The target was a bacterial DUF6855 domain-containing protein, possibly a single domain of it: MARPKTAAKPPKSHSVTYGSGTPDDPWILKTPTLTSDYQAWRDESASPPALVVQVGTTKLSYQLRCVDDLAAMLKAHGDWVPLGTSDEGKPTADGTVEAWARSPKNPVKGYYGLRKGYRGRFANYVPPVLELLGLVELEHQPRNNRVRLAPKGDR

The starting binder was a nanobody (VHH) of 125 residues: QVQLVESGGGVVQTGDSLMLSCTVSGHTSNAVNYGWFRQTPRKQREFVAAIRRSDDLEIYGNSVKGRFTVSRDNAKNMVYLRMNSLKPEDTAVYFCAVLTRGGLPPFVPENYDYWGQGTQVTVSS

A model of the two together, with the target as the first chain:
């Protein structure tokens, strides 16, 4: 763990709202750069169960297991991972969260995203959910943000 | 070990503001989150707000969003809860707490390792 978490450039601490994570009481989150608000909730009735993301009028959907699977990948990696956010079908660098989230080697063997045309941008919308849940540390710089598993405390 | 002492509670009227303080002492280098919770006699402790030590991420319960502000002063080892637009439903004993284990949700009271004794806030109608 050679690089410290950087808080450079956010004009002040950011805030998020804990809700139940349902459509009627969604999580209210900001993208990693803190420039856009969005909502997220769980849809346990979907097949497979989904993490739904609402950005303005656009709705995205990811397999809900992505929350646990991303945490497990970060644990196995053991260090910071760059986000690498990219739209579906656009390139993203190897070794990024975005690349992993569409890799044939991840636990779902491809895109976690569930809606064709809207399967990308995983690294923009999913890491802040893990941050809310206390599972990760997430950088909040204007660009080139990274994420890692939150360090364990004593014990 | 970590010790926490809350202060600033009292009796106020609906619509008033109040600021709670929490003095945190002892081995604070392991702190991950500082949290505020509240409790009435017949209910489980309700999450109010938390602030993450590493980057000051603020997390609010839905019932207090927009009315309460959590903050801290690292140099003084103080955590604050400013409560605006108080309602009778905010009447409770307010506790501050420290979570020292990473990877745990900060809105679950069972995840917090050290707790203050609490301070009573009573909001009259």
């Amino acid at each position: 763990m050679a690089r410290p978490k950087t808080a450079a450039k956010p004009p002040k601490s950011h805030s998020v709202t804990y809700g139940s994570g349902t459509p009627d009481d969604p999580w209210i989150l900001k993208t990693p750069t803190l420039t856009s608000d969005y909502q997220a909730w769980r849809d346990e009735s979907a097949s497979p169960p989904a993490l739904v993301v609402q950005v303005g009028t656009t709705k995205l959907s990811y397999q809900l297991r992505c929350v646990d699977d991303l945490a497990a990948m970060l644990k196995a990696h053991g260090d910071w991972v760059p986000l690498g956010t990219s739209d579906e079908g656009k390139p993203t660098a190897d070794g990024t969260v975005e690349a992993w989230a569409r890799s044939p080697k991840n636990p779902v063997k491809g895109y976690y995203g569930l809606r064709k045309g809207y399967r990308g941008r995983f690294a923009n919308y999913v890491p802040p959910v893990l941050e809310l849940l206390g599972l990760v540390e997430l950088e909040h710089q204007p660009r080139n943000n990274r994420v890692r598993l939150a360090p364990k405390g004593d014990r | 070990q970590v010790q926490l002492v809350e202060s600033g509670g009292g009796v106020v009227q609906t619509g008033d503001s109040l600021m709670l303080s929490c003095t945190v002492s002892g081995h604070t280098s392991n702190a991950v989150n500082y949290g505020w919770f509240r409790q009435t006699p017949r209910k489980q402790r309700e999450f109010v707000a938390a602030i993450r030590r590493s980057d000051d991420l603020e997390i609010y319960g839905n019932s207090v969003k927009g009315r309460f502000t959590v903050s801290r002063d690292n140099a003084k080892n103080m955590v604050y809860l400013r409560m605006n637009s108080l309602k009778p439903e905010d009447t409770a004993v307010y506790f501050c707490a420290v979570l020292t284990r990473g990877g745990l949700p900060p809105f679950v009271p069972e995840n917090y390792d050290y707790w203050g004794q609490g301070t009573q806030v009573t909001v009259s109608s």

The site had two main parts. One was a strand of the target running from H14 to Y18, preceded by a loop carrying P11, K12 and S13. The other was a helix bearing E131, L132 and L133, which led into a loop at G134 and L135. Residues are numbered sequentially along each chain, with no antibody numbering scheme. All structures and effects on binding were computed rather than measured.

The first candidate carried G103→Q in the binder's CDR3 loop, and the predicted effect was negative. Neither it nor the starting design could be placed on the target with confidence, so there were no reliable contacts to explain the difference. The starting design remained the current lead.

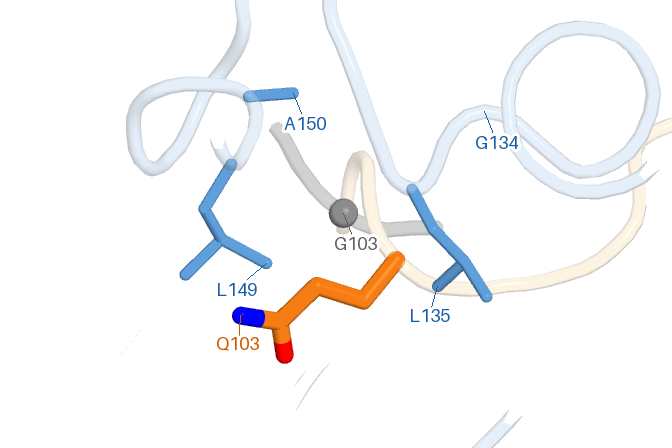
G103→Q near target G134, L135, L149 and A150, with the old side chain in gray, the new one in orange and target residues in blue. These views use one predicted model apiece and draw its polar contacts as dashes; a bond that most other predictions lack is treated as absent in the text.

In CDR2, the replacement E58→N left computed binding about the same. It exchanged a negatively charged side chain for a shorter, neutral amide, and the nanobody still had no well-defined position on the target. Removing the charge was apparently not enough, and the replacement was dropped.

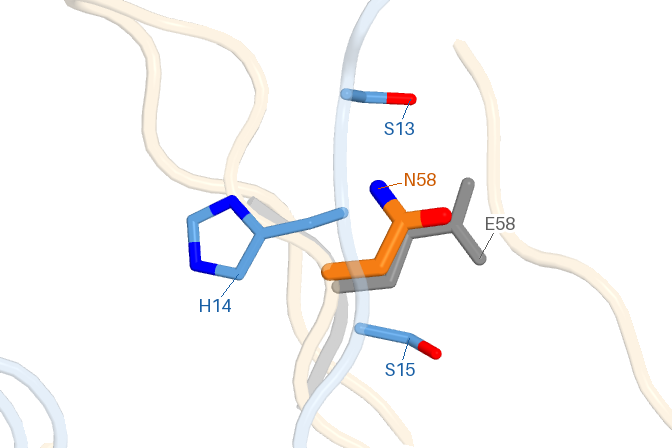
E58→N in the binder, beside target S13, H14 and S15.

At the same position, E58→Y was predicted to boost binding. The nanobody now settled into a definite pose, in which Y58 rested against target S15 and its backbone formed hydrogen bonds with the backbone of target H14 and V16. This is how neighboring strands pair in a β-sheet. Tyrosine favors an extended strand more than glutamate or asparagine does, so it may have helped by holding the binder's main chain in a shape suited to pairing. This candidate became the current lead.

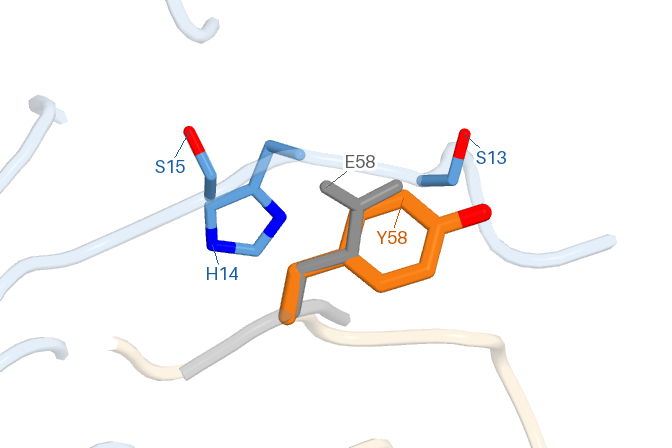
E58→Y in the binder, beside target S13, H14 and S15.

Adding D56→Y, also in CDR2, brought a large predicted loss. In the current lead, D56 only grazed target S13 and H14, yet with tyrosine there the complex could no longer be modelled reliably. The ring may have been too bulky for this end of the strand, or the negative charge may have been useful near the target's lysine-rich N-terminal stretch.

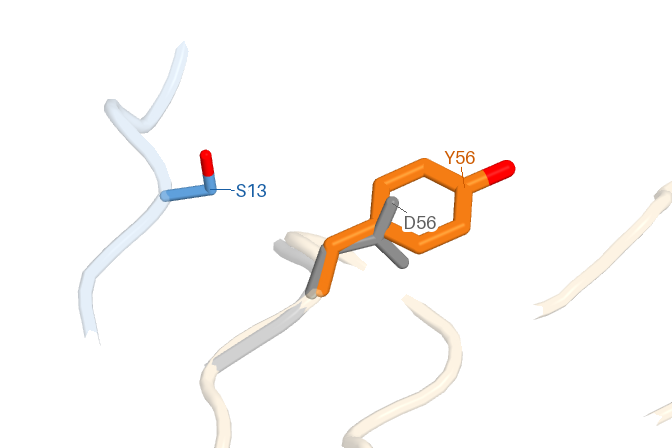
D56→Y near target S13, with the variant laid onto the earlier design's pose.

The next candidate combined two CDR2 replacements, D56→E/L57→Y, and computed binding went up sharply. E56 kept the negative charge but reached further, packing against target S13, while its backbone bonded to that of target H14. Y57 retained the leucine's contacts with target H14, V16 and E131, and added both packing against L132 and a hydrogen bond to the L132 backbone. One side chain thus tied the target's strand and helix to the binder.

Elsewhere, binder I59 came into contact with target L132, and binder D55 no longer sat close to the like charge of target E131. Since the two replacements arrived together, this result alone could not divide the credit. Both joined Y58 in the current lead.

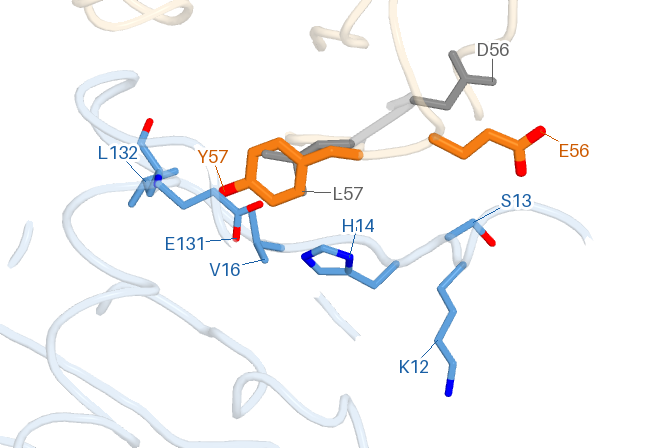
D56→E/L57→Y among target K12, S13, H14, V16, E131 and L132.

With Y58→R, the predicted effect was strongly negative. Tyrosine had lain against target S15 and paired with H14 and V16, whereas the arginine candidate had no dependable pose. Arginine has the same backbone groups to offer, so its side chain was the likely cause. A long, positively charged group may be unwelcome near a part of the target that already carries K9 and K12.

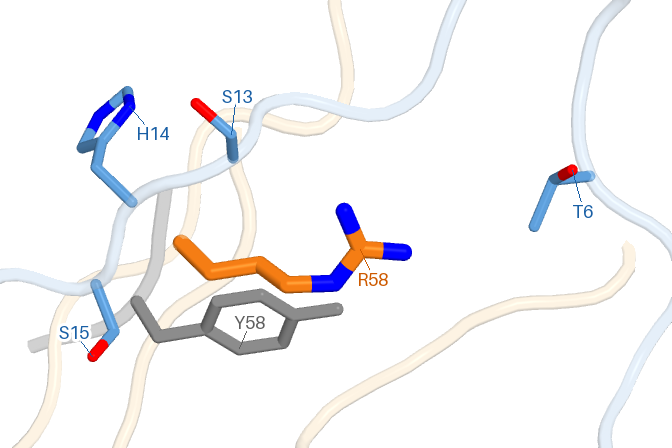
Y58→R, shown with target T6, S13, H14 and S15.

Y57→F, which removed just the hydroxyl from the binder's tyrosine, was predicted to diminish binding. The phenylalanine ring still touched target H14, V16 and E131, but both the hydrogen bond to the L132 backbone and the packing against that residue disappeared. This clean comparison suggested that the hydroxyl mattered in its own right, probably by fastening the ring to the end of the helix.

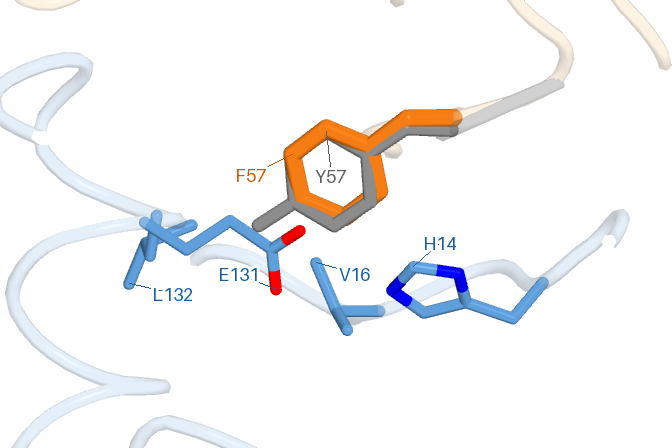
Y57→F amid target H14, V16, E131 and L132.

Restoring the original residue with Y57→L also gave a predicted loss. Like phenylalanine, leucine kept the contacts with target H14, V16 and E131 and lost those with L132. The changes spread to its neighbors: binder I59 left target L132, E56 lost its backbone bond with target H14, and D55 again approached the negative charge of target E131. A new hydrogen bond from binder R52 to the backbone of target V136 did not make up the difference. Because E56 was still present, this candidate showed that Y57 had contributed to the predicted gain from the double replacement.

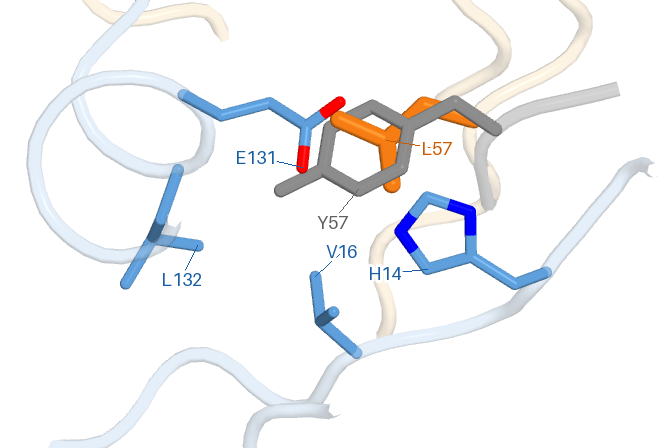
Y57→L amid target H14, V16, E131 and L132.

Another reversion, Y58→E, was inferior to the current lead by the score. Glutamate preserved the backbone pairing with target H14 and V16, as well as the contact with S15, so the visible differences lay elsewhere. Binder E56 gave up target S13 and H14 to pack against K9 and form a salt bridge with it, and D55 moved close to target E131. Position 58 seemed to influence how the rest of CDR2 sat, and a new salt bridge was no guarantee of a better prediction.

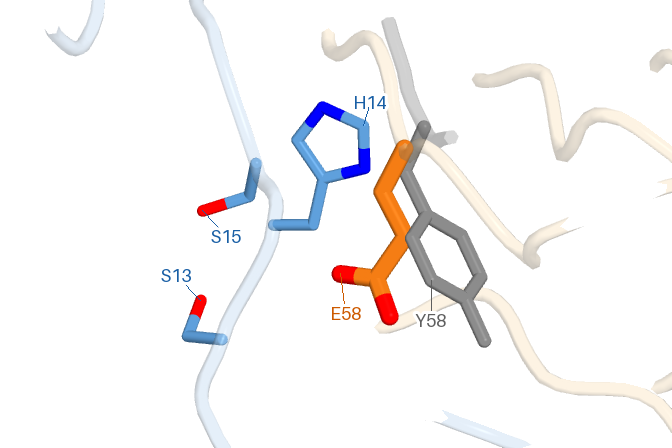
Y58→E next to target S13, H14 and S15.

When CDR2 received E56→G, computed binding went down steeply. Glutamate had packed against target S13 and made a backbone bond with H14, but with glycine the nanobody's placement became uncertain. Glycine removes the side chain and loosens the main chain, either of which could have unsettled the end of the paired strand.

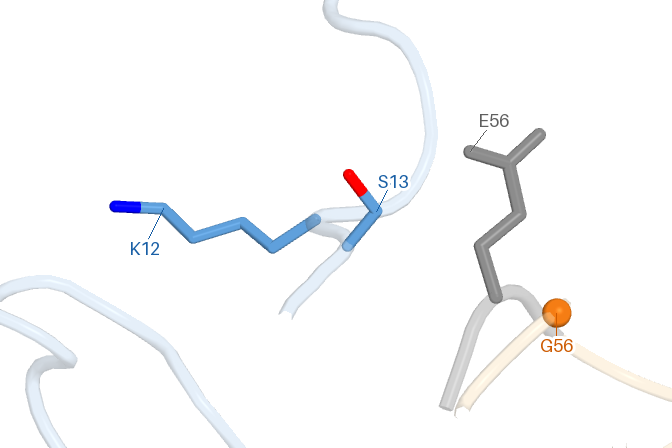
E56→G near target K12 and S13, with the variant superimposed on the earlier design's pose.

In CDR3, P105→G was predicted to diminish binding greatly. The proline had rested on L133 of the target helix, and no trustworthy pose emerged without it. Proline supplies a small nonpolar surface and also restricts the shape of a loop. Glycine does neither, so the loss could have reflected missing packing, extra flexibility or both.

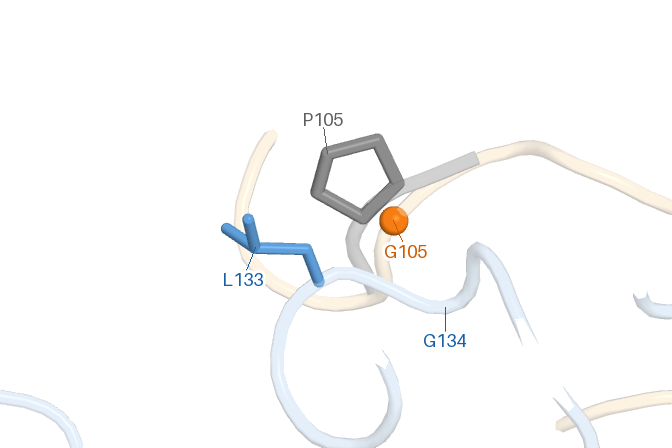
P105→G near target L133 and G134, with the variant laid onto the earlier design's pose.

The pair Y57→L/P105→M changed CDR2 and CDR3 at once and was far inferior by the score. In the current lead, Y57 spanned the target's strand and helix while P105 touched L133. The new candidate could not be positioned well enough to read its contacts. Leucine at 57 had caused a smaller predicted loss on its own, which suggested that methionine added to the damage, perhaps because it lacks proline's rigidity. P105→M was not tested alone, however.

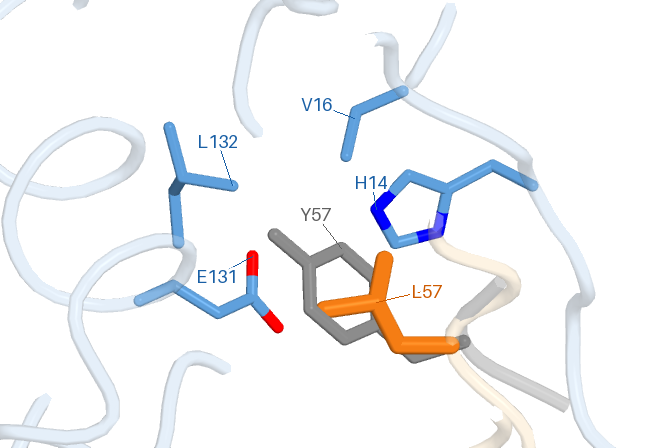
The Y57→L replacement of this pair near target H14, V16, E131 and L132, with the variant laid onto the earlier design's pose.

Further along CDR3, F107→L produced a large predicted loss. Phenylalanine had packed against target Y18, L132 and L133, a hydrophobic patch formed by the strand and helix together. With leucine, no clear binding arrangement remained. Being nonpolar was evidently insufficient here, and the broad, flat ring was probably needed to cover all three residues.

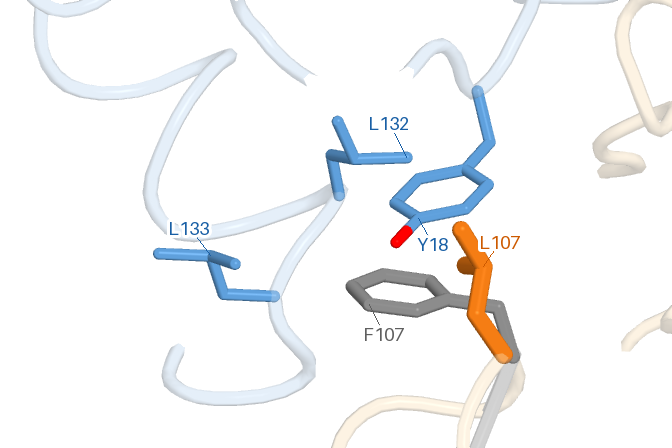
F107→L near target Y18, L132 and L133, with the variant superimposed on the earlier design's pose.

For Y58→F/G103→H, another combination of CDR2 and CDR3 replacements, the predicted effect was strongly negative. F58 kept the tyrosine's contacts with target H14, S15 and V16. At position 103, however, glycine had formed a backbone hydrogen bond with the backbone of target G134, whereas histidine merely brushed L135, and the nanobody shifted on the target. The contacts pointed toward histidine as the problem, although the paired change could not establish that.

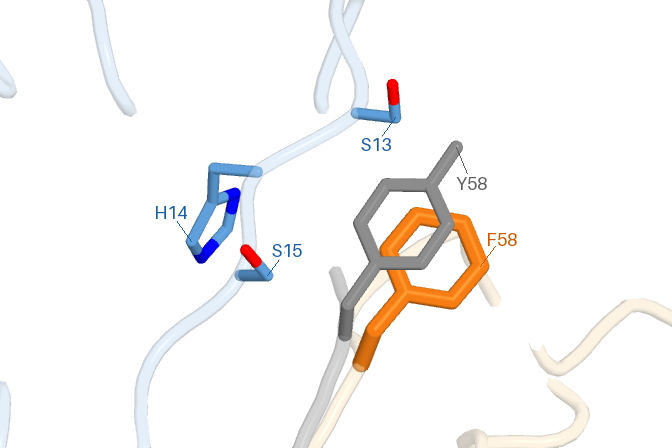
The Y58→F replacement of this pair beside target S13, H14 and S15.

On its own, G103→Y sent computed binding far down. The current lead's backbone bond to target G134 gave way to a complex with no settled geometry. Glutamine and tyrosine had now each been unfavorable at this position, as had the pair containing histidine. A plausible reading was that CDR3 needed glycine's small size, or its access to unusual backbone angles, to approach the target loop.

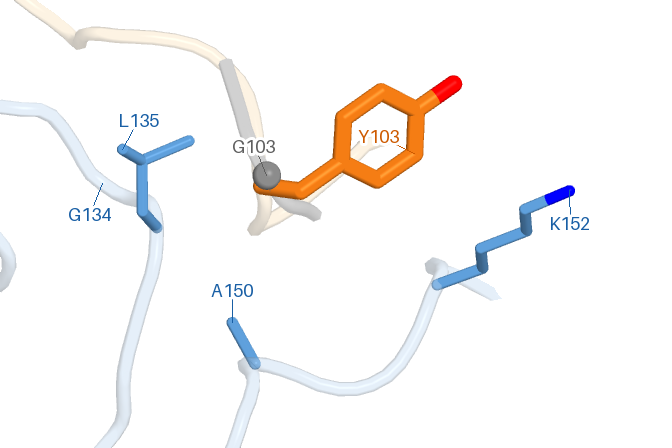
G103→Y near target G134, L135, A150 and K152, with the variant laid onto the earlier design's pose.

Back in CDR2, Y58→K resulted in a large predicted loss. Where tyrosine had supported pairing with target H14 and V16 and contact with S15, lysine yielded no credible pose. This echoed the arginine result. Glutamate, also long and flexible, had cost less in the same background, which strengthened the inference that positive charge was particularly unsuitable here.

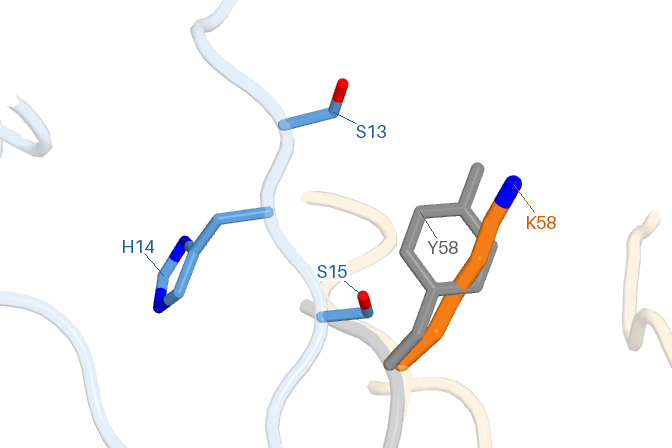
Y58→K next to target S13, H14 and S15.

With Y58→I at that position, computed binding went up. Isoleucine made the same backbone bonds with target H14 and V16 and also packed against S15, so an aromatic ring was not required. Nearby, binder I59 gained a contact with target Y18, while E56 lost its backbone bond with target H14. Isoleucine branches close to the main chain and strongly favors β-strands, which may have seated the paired segment better, though the contacts at position 58 did not themselves explain the gain. This candidate became the current lead.

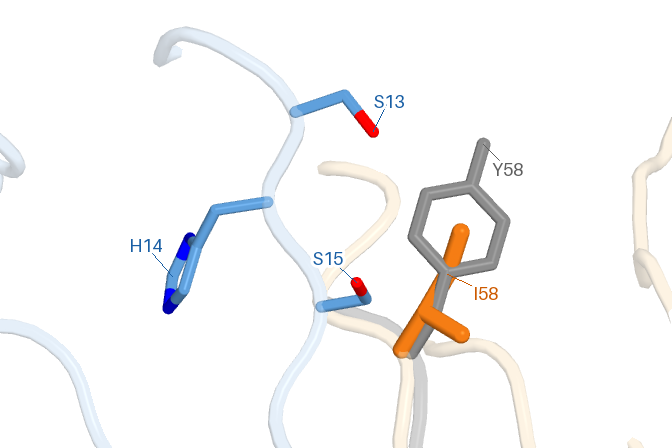
Y58→I next to target S13, H14 and S15.

The best design overall carried D56→E/L57→Y/E58→I. It was far superior to the starting nanobody by the score and had a confidently predicted interface.

Its sequence was: QVQLVESGGGVVQTGDSLMLSCTVSGHTSNAVNYGWFRQTPRKQREFVAAIRRSDEYIIYGNSVKGRFTVSRDNAKNMVYLRMNSLKPEDTAVYFCAVLTRGGLPPFVPENYDYWGQGTQVTVSS

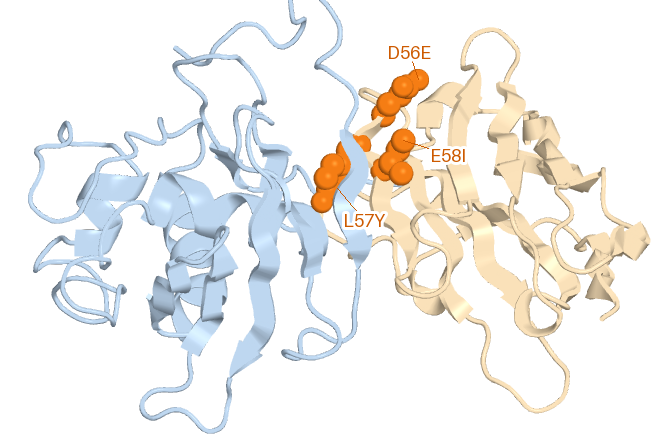
The whole final complex, with the target in pale blue, the binder in pale orange and the side chains that differ from the start as orange spheres.

Above all, the predictions favored a binder that paired its backbone with the target's H14 to Y18 strand. In the final model, binder I58 bonded to target H14 and V16, and the framework continued the pattern, with Y60 bonding to V16 and Y18, and N62 to Y18. Other unchanged binder residues supported this arrangement: I59 packed against target V16, Y18 and L132, F47 against Y18, and K65 against T17 and I28, while R52 formed a salt bridge with target E131. Those supporting positions were never varied, so their side-chain preferences remained untested.

In CDR2, the favored combination was glutamate at 56 beside target S13, tyrosine at 57 with its hydroxyl available to the backbone of target L132, and an uncharged, strand-forming residue at 58, where isoleucine did best. In CDR3, the predictions favored glycine at 103 against target G134, proline at 105 on L133, and phenylalanine at 107 across Y18, L132 and L133. They argued against glycine or a bulky ring at 56, losing the hydroxyl at 57, and charge at 58, especially positive charge. They also argued against adding a large side chain at 103, loosening the loop at 105, or giving up the aromatic ring at 107.